Side-chain changes in a minibinder against a bacterial HicA family toxin

The site on this target, a bacterial addiction module toxin of the HicA family, poses a problem of polar recognition. Its strands, loops and helix present basic groups, amides and hydroxyls, with a few hydrophobic side chains among them. A binder must make up for the water it displaces from the polar groups it covers.

Target sequence: MSGVIPSLSPKEVTSALERLGFTCHRQKGSHKIYVKDDHQVTVPFHAKDLKKGTLHQIIKGTGVSVEEFLKNL

Starting minibinder, 83 residues: SLNLSMAEKLAVLEDVAQLAEDNGQTELADNIRAYVAAKERTQDEKDVVISGGYDFAFVLEKRNMRKEAAALEEFLESLEKAQ

Modelled complex:
Amino acid sequence: MSGVIPSLSPKEVTSALERLGFTCHRQKGSHKIYVKDDHQVTVPFHAKDLKKGTLHQIIKGTGVSVEEFLKNL
Amino acid sequence: SLNLSMAEKLAVLEDVAQLAEDNGQTELADNIRAYVAAKERTQDEKDVVISGGYDFAFVLEKRNMRKEAAALEEFLESLEKAQ
């Protein structure tokens, strides 16, 4: 159950966000802010791989299911 | 730029957690409180708090709470720079 989401880099996550229709709105320090309609997700770029807590928060912020998000990897 | 001690940053985070809870961001409030209470604070916990904080600033802006949003973003930049 907890191993369903693979280890992902910030670039892999932002590519998926772009395929879901998010665009990079701005950058704050080592964080990039992606927006689509009324949804915002913030992606830290200082790590090679995003940890599960951060990944879950990002995916939840998109408003789509984990399955839908993973289809866009 | 803010030049706050760690104790002061943790106190601000407690205030941010309360603001988040008052604005319906219960999961963020919980994550912030866990970070503040942690014996050893990890980078993942910090990333969750910072990323969630920026998302919360967006919520505040949509609710026309622009001064609060700007103050939160300035604080988050300061927290990110802390070692």

All structures and effects are predicted by computation, with nothing measured in a laboratory. Each step changes the incumbent, meaning the best binder so far, and is compared with it.

1. Changing serine 51 to aspartate and tyrosine 54 to leucine is predicted to be strongly deleterious. In the incumbent's third helix, Ser51 rests against target Thr42, while Tyr54 lies against target Lys28, His31, Ile33 and Thr42. The variant has no reliable bound structure. Losing the ring or burying a charge could each be responsible.

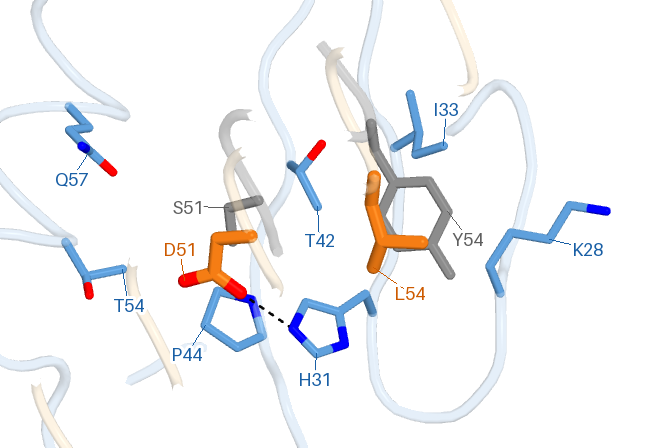
Serine 51 to aspartate and tyrosine 54 to leucine, with old side chains gray, new ones orange, and target residues including Lys28, His31, Ile33 and Thr42 blue. These views use one predicted model apiece and draw its polar contacts as dashes; the description keeps to bonds found in a majority of the models.

2. Isoleucine 50 to valine with aspartate 55 to asparagine is predicted to be neutral, and the incumbent stays. Both lie in helix 3. Valine preserves the contact with target His31, and asparagine, like aspartate, hydrogen-bonds to target Thr42 and touches Val41. Similar shapes probably explain the tolerance.

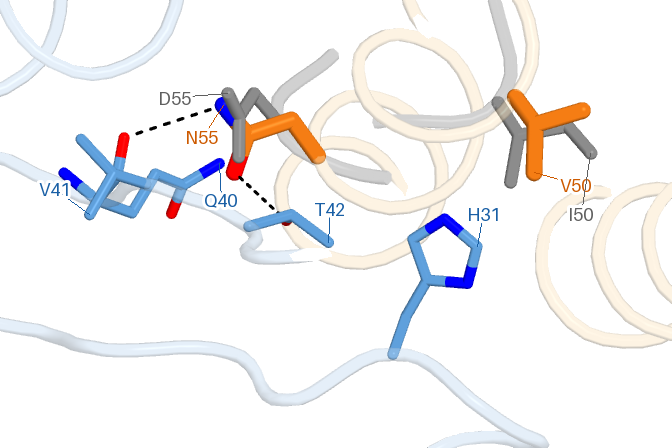
Isoleucine 50 to valine and aspartate 55 to asparagine, with target His31, Gln40, Val41 and Thr42.

3. The design carrying aspartate 55 to glycine and glutamate 61 to lysine ranks far lower and cannot be placed confidently on the target. Glycine removes the side chain that bonds to target Gln40 and Thr42. Binder Glu61 only grazes target Arg26, but a lysine there might be repelled, so either change could contribute.

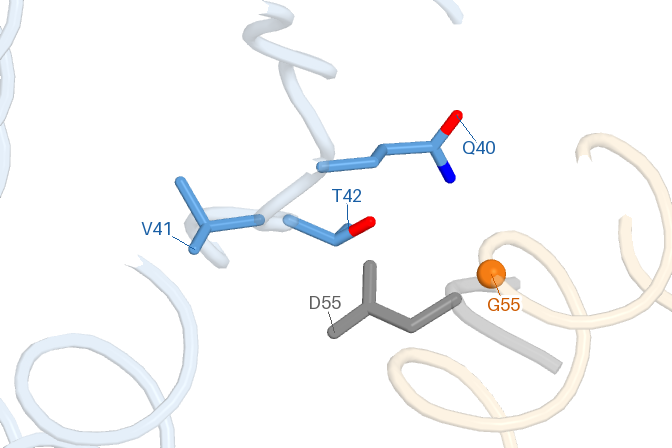
Aspartate 55 to glycine, beside target Gln40, Val41 and Thr42.

4. Aspartate 44 to glutamine with lysine 62 to histidine is predicted to be very harmful. Toward opposite ends of binder helix 3, Asp44 touches target Lys51 and bonds to target Thr54, while Lys62 forms a salt bridge with target Asp38. The lost charges may matter, but the new complex is too uncertain to interpret.

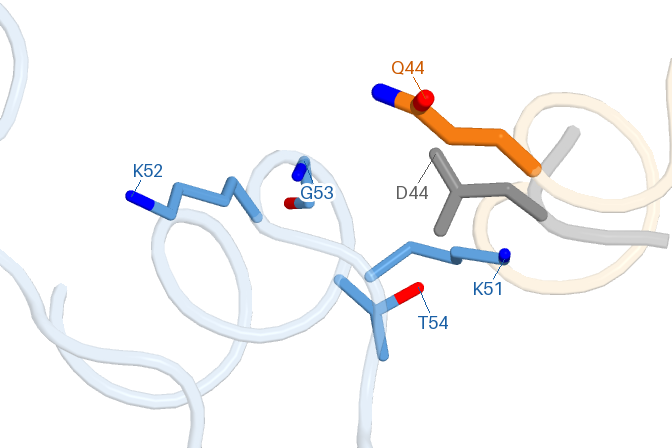
Aspartate 44 to glutamine, near target Lys51, Lys52, Gly53 and Thr54.

5. With aspartate 47 to valine and glutamate 80 to tyrosine, the design is predicted to bind far worse. Binder Asp47 hydrogen-bonds to target His46, and Glu80, in binder helix 4, to target Ser30 and His31. No dependable binding geometry emerges after the changes, possibly because neither replacement can reproduce a carboxylate's bonds.

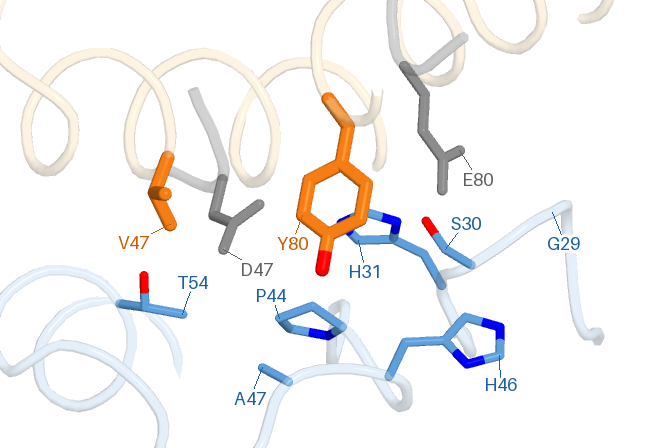
Aspartate 47 to valine and glutamate 80 to tyrosine, with target Ser30, His31, Pro44 and His46.

6. Glutamate 80 to aspartate, made alone, is predicted to be beneficial and is carried forward. The shorter acid still hydrogen-bonds to target Ser30 and His31, although it no longer packs against target Gly29 and His31. It may hold the same partners with less flexibility to lose on binding.

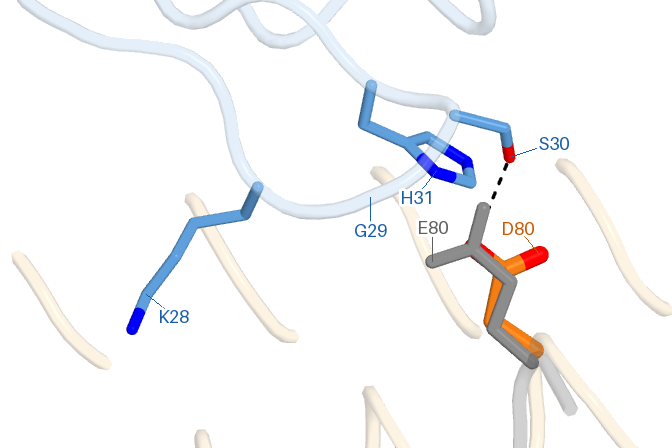
Glutamate 80 to aspartate, beside target Gly29, Ser30 and His31.

7. Combining glycine 52 to serine with glutamate 77 to tryptophan gives a design that ranks lower. In helix 4, a salt bridge to target Lys28 gives way to a glancing contact with target Gly29. Binder position 52 remains marginal to target Gln57, but binder Val48 loses its backbone hydrogen bond to that residue. Either loss could explain the decline.

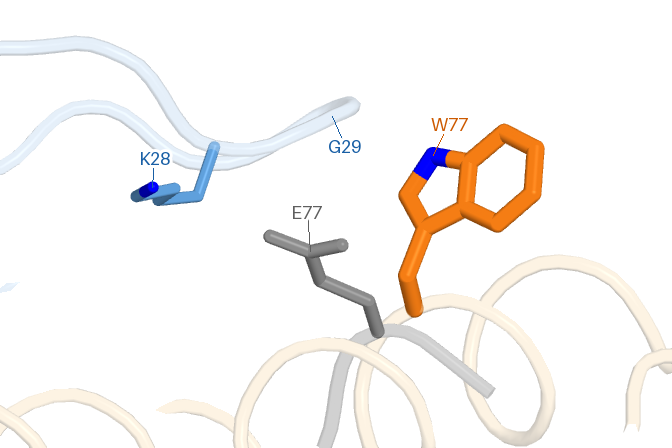
Glutamate 77 to tryptophan, near target Lys28 and Gly29.

8. Asparagine 23 to glutamine with aspartate 44 to glutamate is predicted to be helpful, and both are kept. Position 23, in binder helix 1, has no persistent target contact before or after. Glu44 stays against target Lys51 but lacks the aspartate's bond to target Thr54. Elsewhere, binder Ser51 gains a bond to target Gln57 and binder Phe58 meets target His39, suggesting a favorable resettling of helix 3.

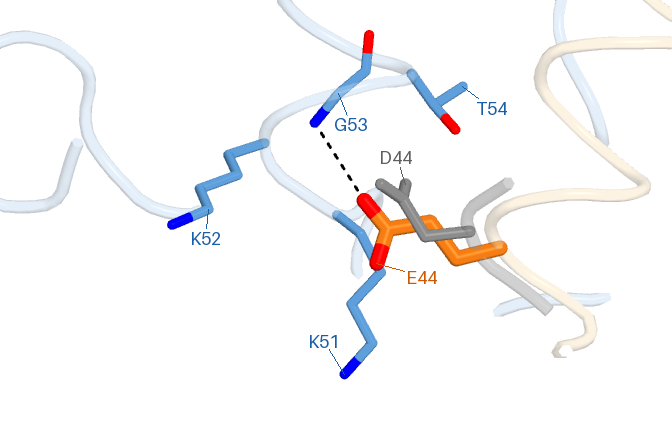
Aspartate 44 to glutamate, with target Lys51, Gly53 and Thr54.

9. Changing asparagine 31 to serine and serine 51 to leucine is predicted to be strongly deleterious. Binder position 31, in helix 2, loses a faint contact with target Gln57. Leu51 packs against target Thr42, Gln57 and Ile58 but forfeits serine's hydrogen bond, and nearby binder residues lose contacts with target Pro44, His46 and Thr54. The added bulk may wedge the helix away.

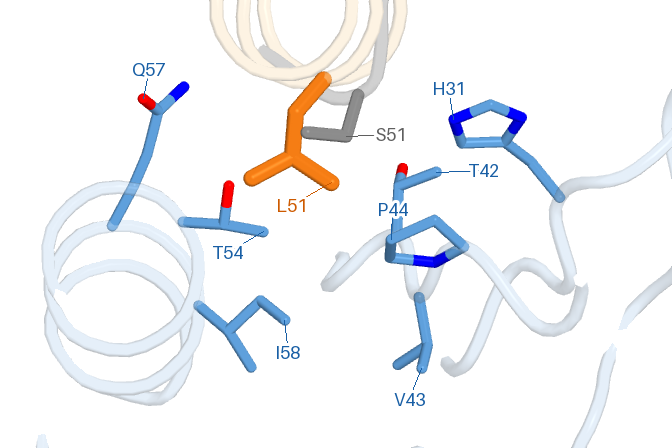
Serine 51 to leucine, among target Thr42, Pro44, Thr54, Gln57 and Ile58.

10. The design with aspartate 15 to proline and serine 51 to glycine ranks higher and becomes the incumbent. Position 15, in helix 1, makes no lasting target contact in either form. Gly51 gives up the bond to target Gln57 and only brushes the surface. The contacts do not explain the gain, though a lack of room at position 51 would fit steps 1 and 9.

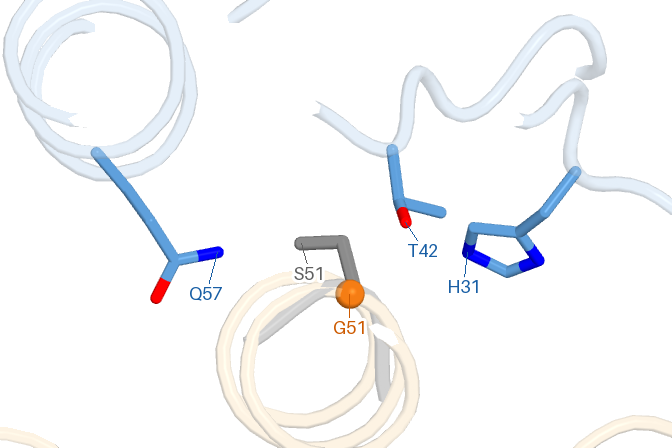
Serine 51 to glycine, facing target His31, Thr42 and Gln57.

11. Lysine 62 to glutamate with glutamate 73 to arginine is predicted to be very harmful. Glu73, in binder helix 4, forms salt bridges with target Arg26 and Lys28, whereas arginine finds no stable partner. Binder Glu62 puts an acid near target Asp38, and binder Asp55 loses its hold on target Gln40 and Val41. Both reversals plausibly introduce repulsion.

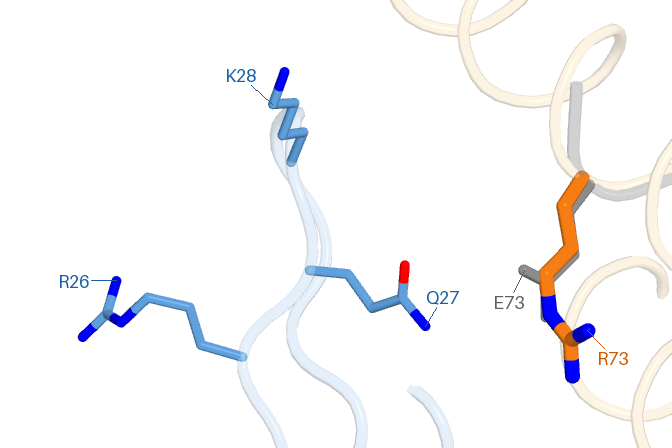
Glutamate 73 to arginine, near target Arg26, Gln27 and Lys28.

12. With lysine 62 to leucine alone, the design ranks far lower. The lysine by now only skims target Asp38, and leucine makes no consistent contact, so the local difference hardly explains the drop. Hydrogen bonds from other binder residues to target Gln40, His46 and Gln57 disappear, suggesting that the lysine helps position helix 3 indirectly.

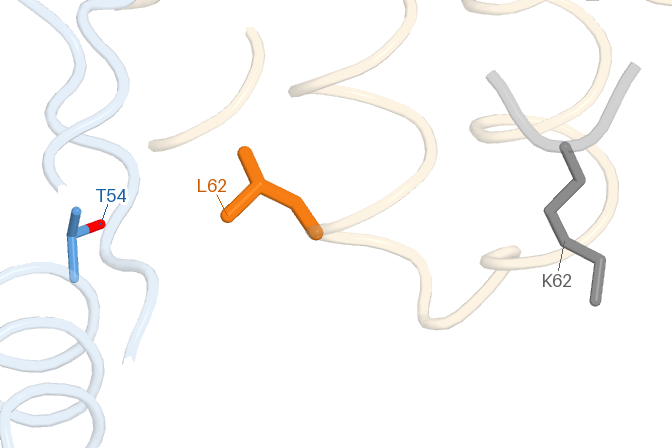
Lysine 62 to leucine, with the old binder superimposed on the new pose and target Thr54 drawn.

13. After glycine 52 to glutamine and phenylalanine 58 to serine, the design is predicted to bind far worse. The ring of binder Phe58 covers target Val35, Asp38, His39 and Gln40, whereas serine offers only a hydrogen bond to Gln40. Binder Gln52 gains a bond to target Gln57, but binder Tyr54 and Asp55 lose contacts. The new bonds apparently cannot offset the lost packing or possible crowding at position 52.

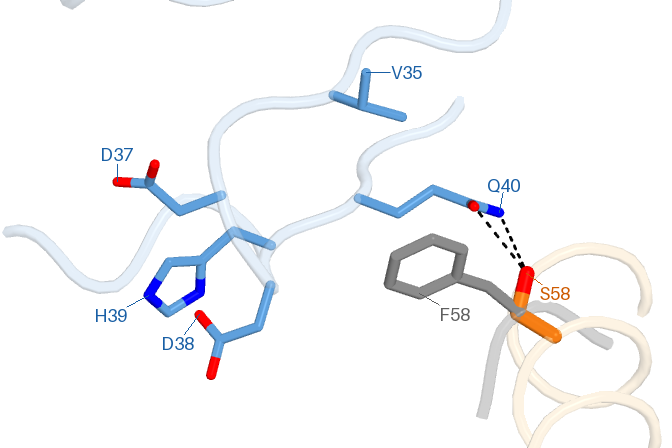
Phenylalanine 58 to serine, with target Val35, Asp38, His39 and Gln40.

14. Glutamate 27 to aspartate with valine 48 to asparagine is predicted to be beneficial, and both enter the incumbent. Asp27, in binder helix 2, preserves the salt bridge to target Lys60. Asn48 keeps valine's contacts while adding a hydrogen bond to target Thr54 and packing against target Gln57, which also gains a bond from binder Asn31. An amide seems suited to this polar helix face, although its effect is not isolated.

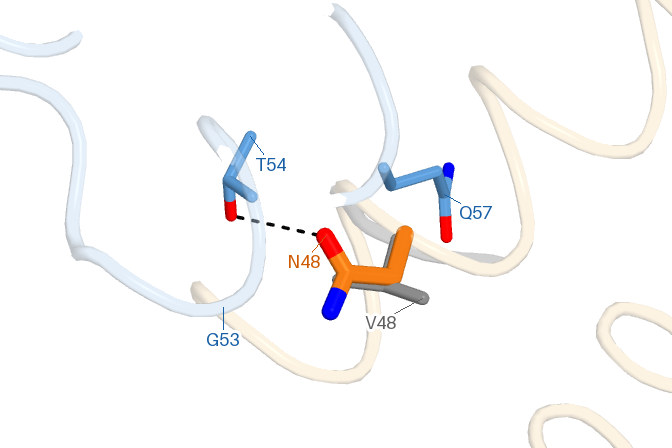
Valine 48 to asparagine, against target Gly53, Thr54 and Gln57.

15. Changing tyrosine 54 to threonine and aspartate 55 to glutamate is predicted to be strongly deleterious. Of the tyrosine's partners, target Lys28, Ile33, Gln40 and Thr42, threonine retains only Ile33. Glutamate touches target Gln40 but loses the aspartate's hydrogen bonds to it and to Thr42. Keeping the charge is thus not enough to preserve those bonds in this pairing.

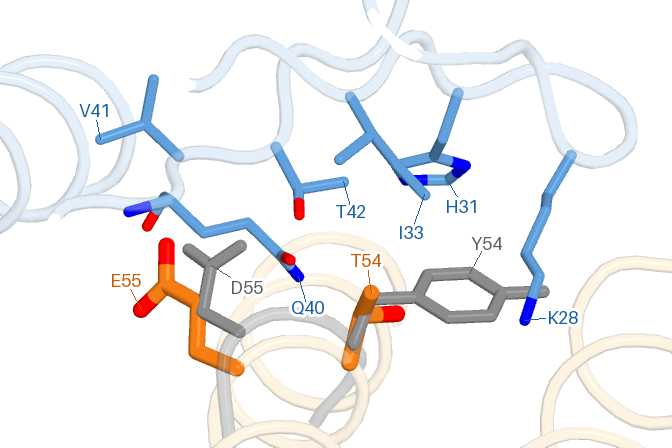
Tyrosine 54 to threonine and aspartate 55 to glutamate, with target Lys28, Ile33, Gln40 and Thr42.

16. The single change of aspartate 55 to leucine ranks far lower. Leucine rests on target Gln40, but its side chain cannot hydrogen-bond to the strand, and binder Tyr54 and Phe58 lose contact with target Thr42 and Val35, respectively. Taken with the asparagine, glycine and glutamate variants, this suggests a need for a short polar side chain.

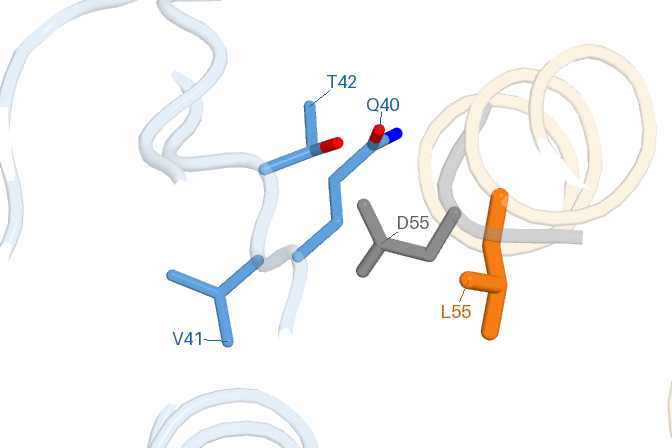
Aspartate 55 to leucine, beside target Gln40, Val41 and Thr42.

17. Phenylalanine 58 to isoleucine with glutamate 77 to aspartate is predicted to be harmless but brings no clear gain, so neither is kept. Isoleucine trades the ring's broad footprint for target Ile33 and Gln40, and Asp77 maintains the salt bridge to target Lys28. Bonds to target Gln40 are lost elsewhere, perhaps balanced by new links from binder Gly51 and Glu61 to target Thr42 and Arg26, respectively.

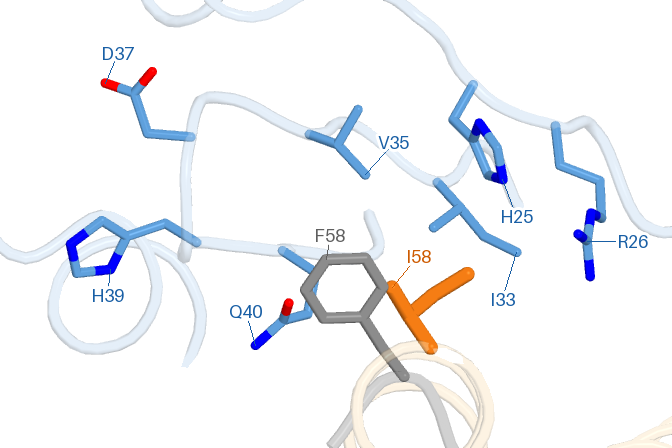
Phenylalanine 58 to isoleucine, among target Ile33, Val35, His39 and Gln40.

18. Glycine 52 to asparagine, on its own, is predicted to be very harmful. Both residues make only slight contact with target Gln57. However, binder Asn31 and Asn48 lose their hydrogen bonds to that glutamine, and binder Glu44 loses its bond to the backbone of target Gly53. A side chain here may disturb the neighboring network, consistent with steps 7 and 13.

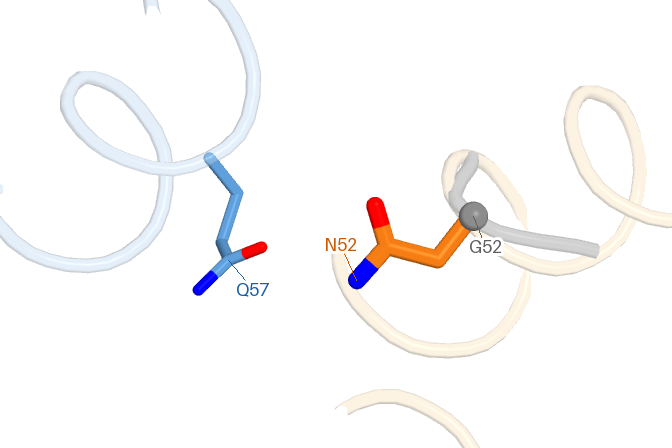
Glycine 52 to asparagine, next to target Gln57.

The best design overall is the incumbent from step 14, which ranks far higher than the start and has a confidently predicted interface. Its new residues are Pro15, Gln23, Asp27, Glu44, Asn48, Gly51 and Asp80.

Final sequence: SLNLSMAEKLAVLEPVAQLAEDQGQTDLADNIRAYVAAKERTQEEKDNVIGGGYDFAFVLEKRNMRKEAAALEEFLESLDKAQ

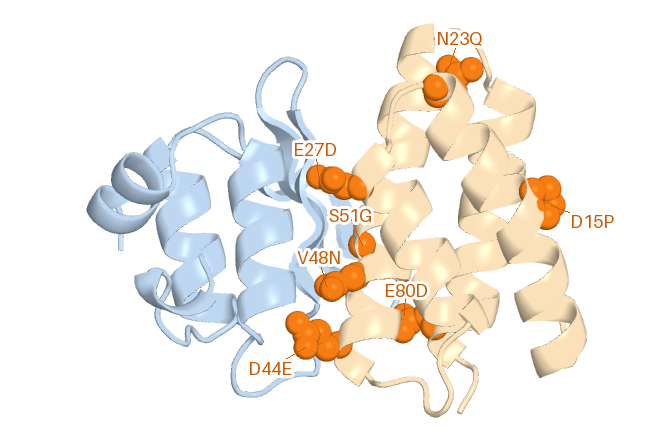
The whole final complex, with the target pale blue, the binder pale orange and side chains that differ from the start as orange spheres.

The predictions favor an interface carried by binder helix 3. Against the target's strands, they favor a broad ring at binder position 54, a short hydrogen-bonding residue at 55 (aspartate, with asparagine tolerated) and a hydrophobic residue at 58 (phenylalanine or isoleucine). Glycine is preferred at 51 and 52. Binder Glu44 and Asn48, assisted by Asn31, supply polar partners for the target's helix, while binder Gln43 and Asp47 engage target His46.

Around this center, the predictions favor acids: at binder position 27 for target Lys60, at 73 for target Arg26 and Lys28, at 77 for target Lys28, and aspartate over glutamate at 80 for target Ser30 and His31. They disfavor bulk at binder positions 51 and 52, small polar replacements at 54 and 58, a hydrophobic or longer side chain at 55, and charge reversal opposite the target's basic residues. Binder Lys62 is best retained despite its sparse contact. Only the preferences at 52, 55, 62 and 80 are supported by single changes; the others are inferred from paired changes or modelled contacts.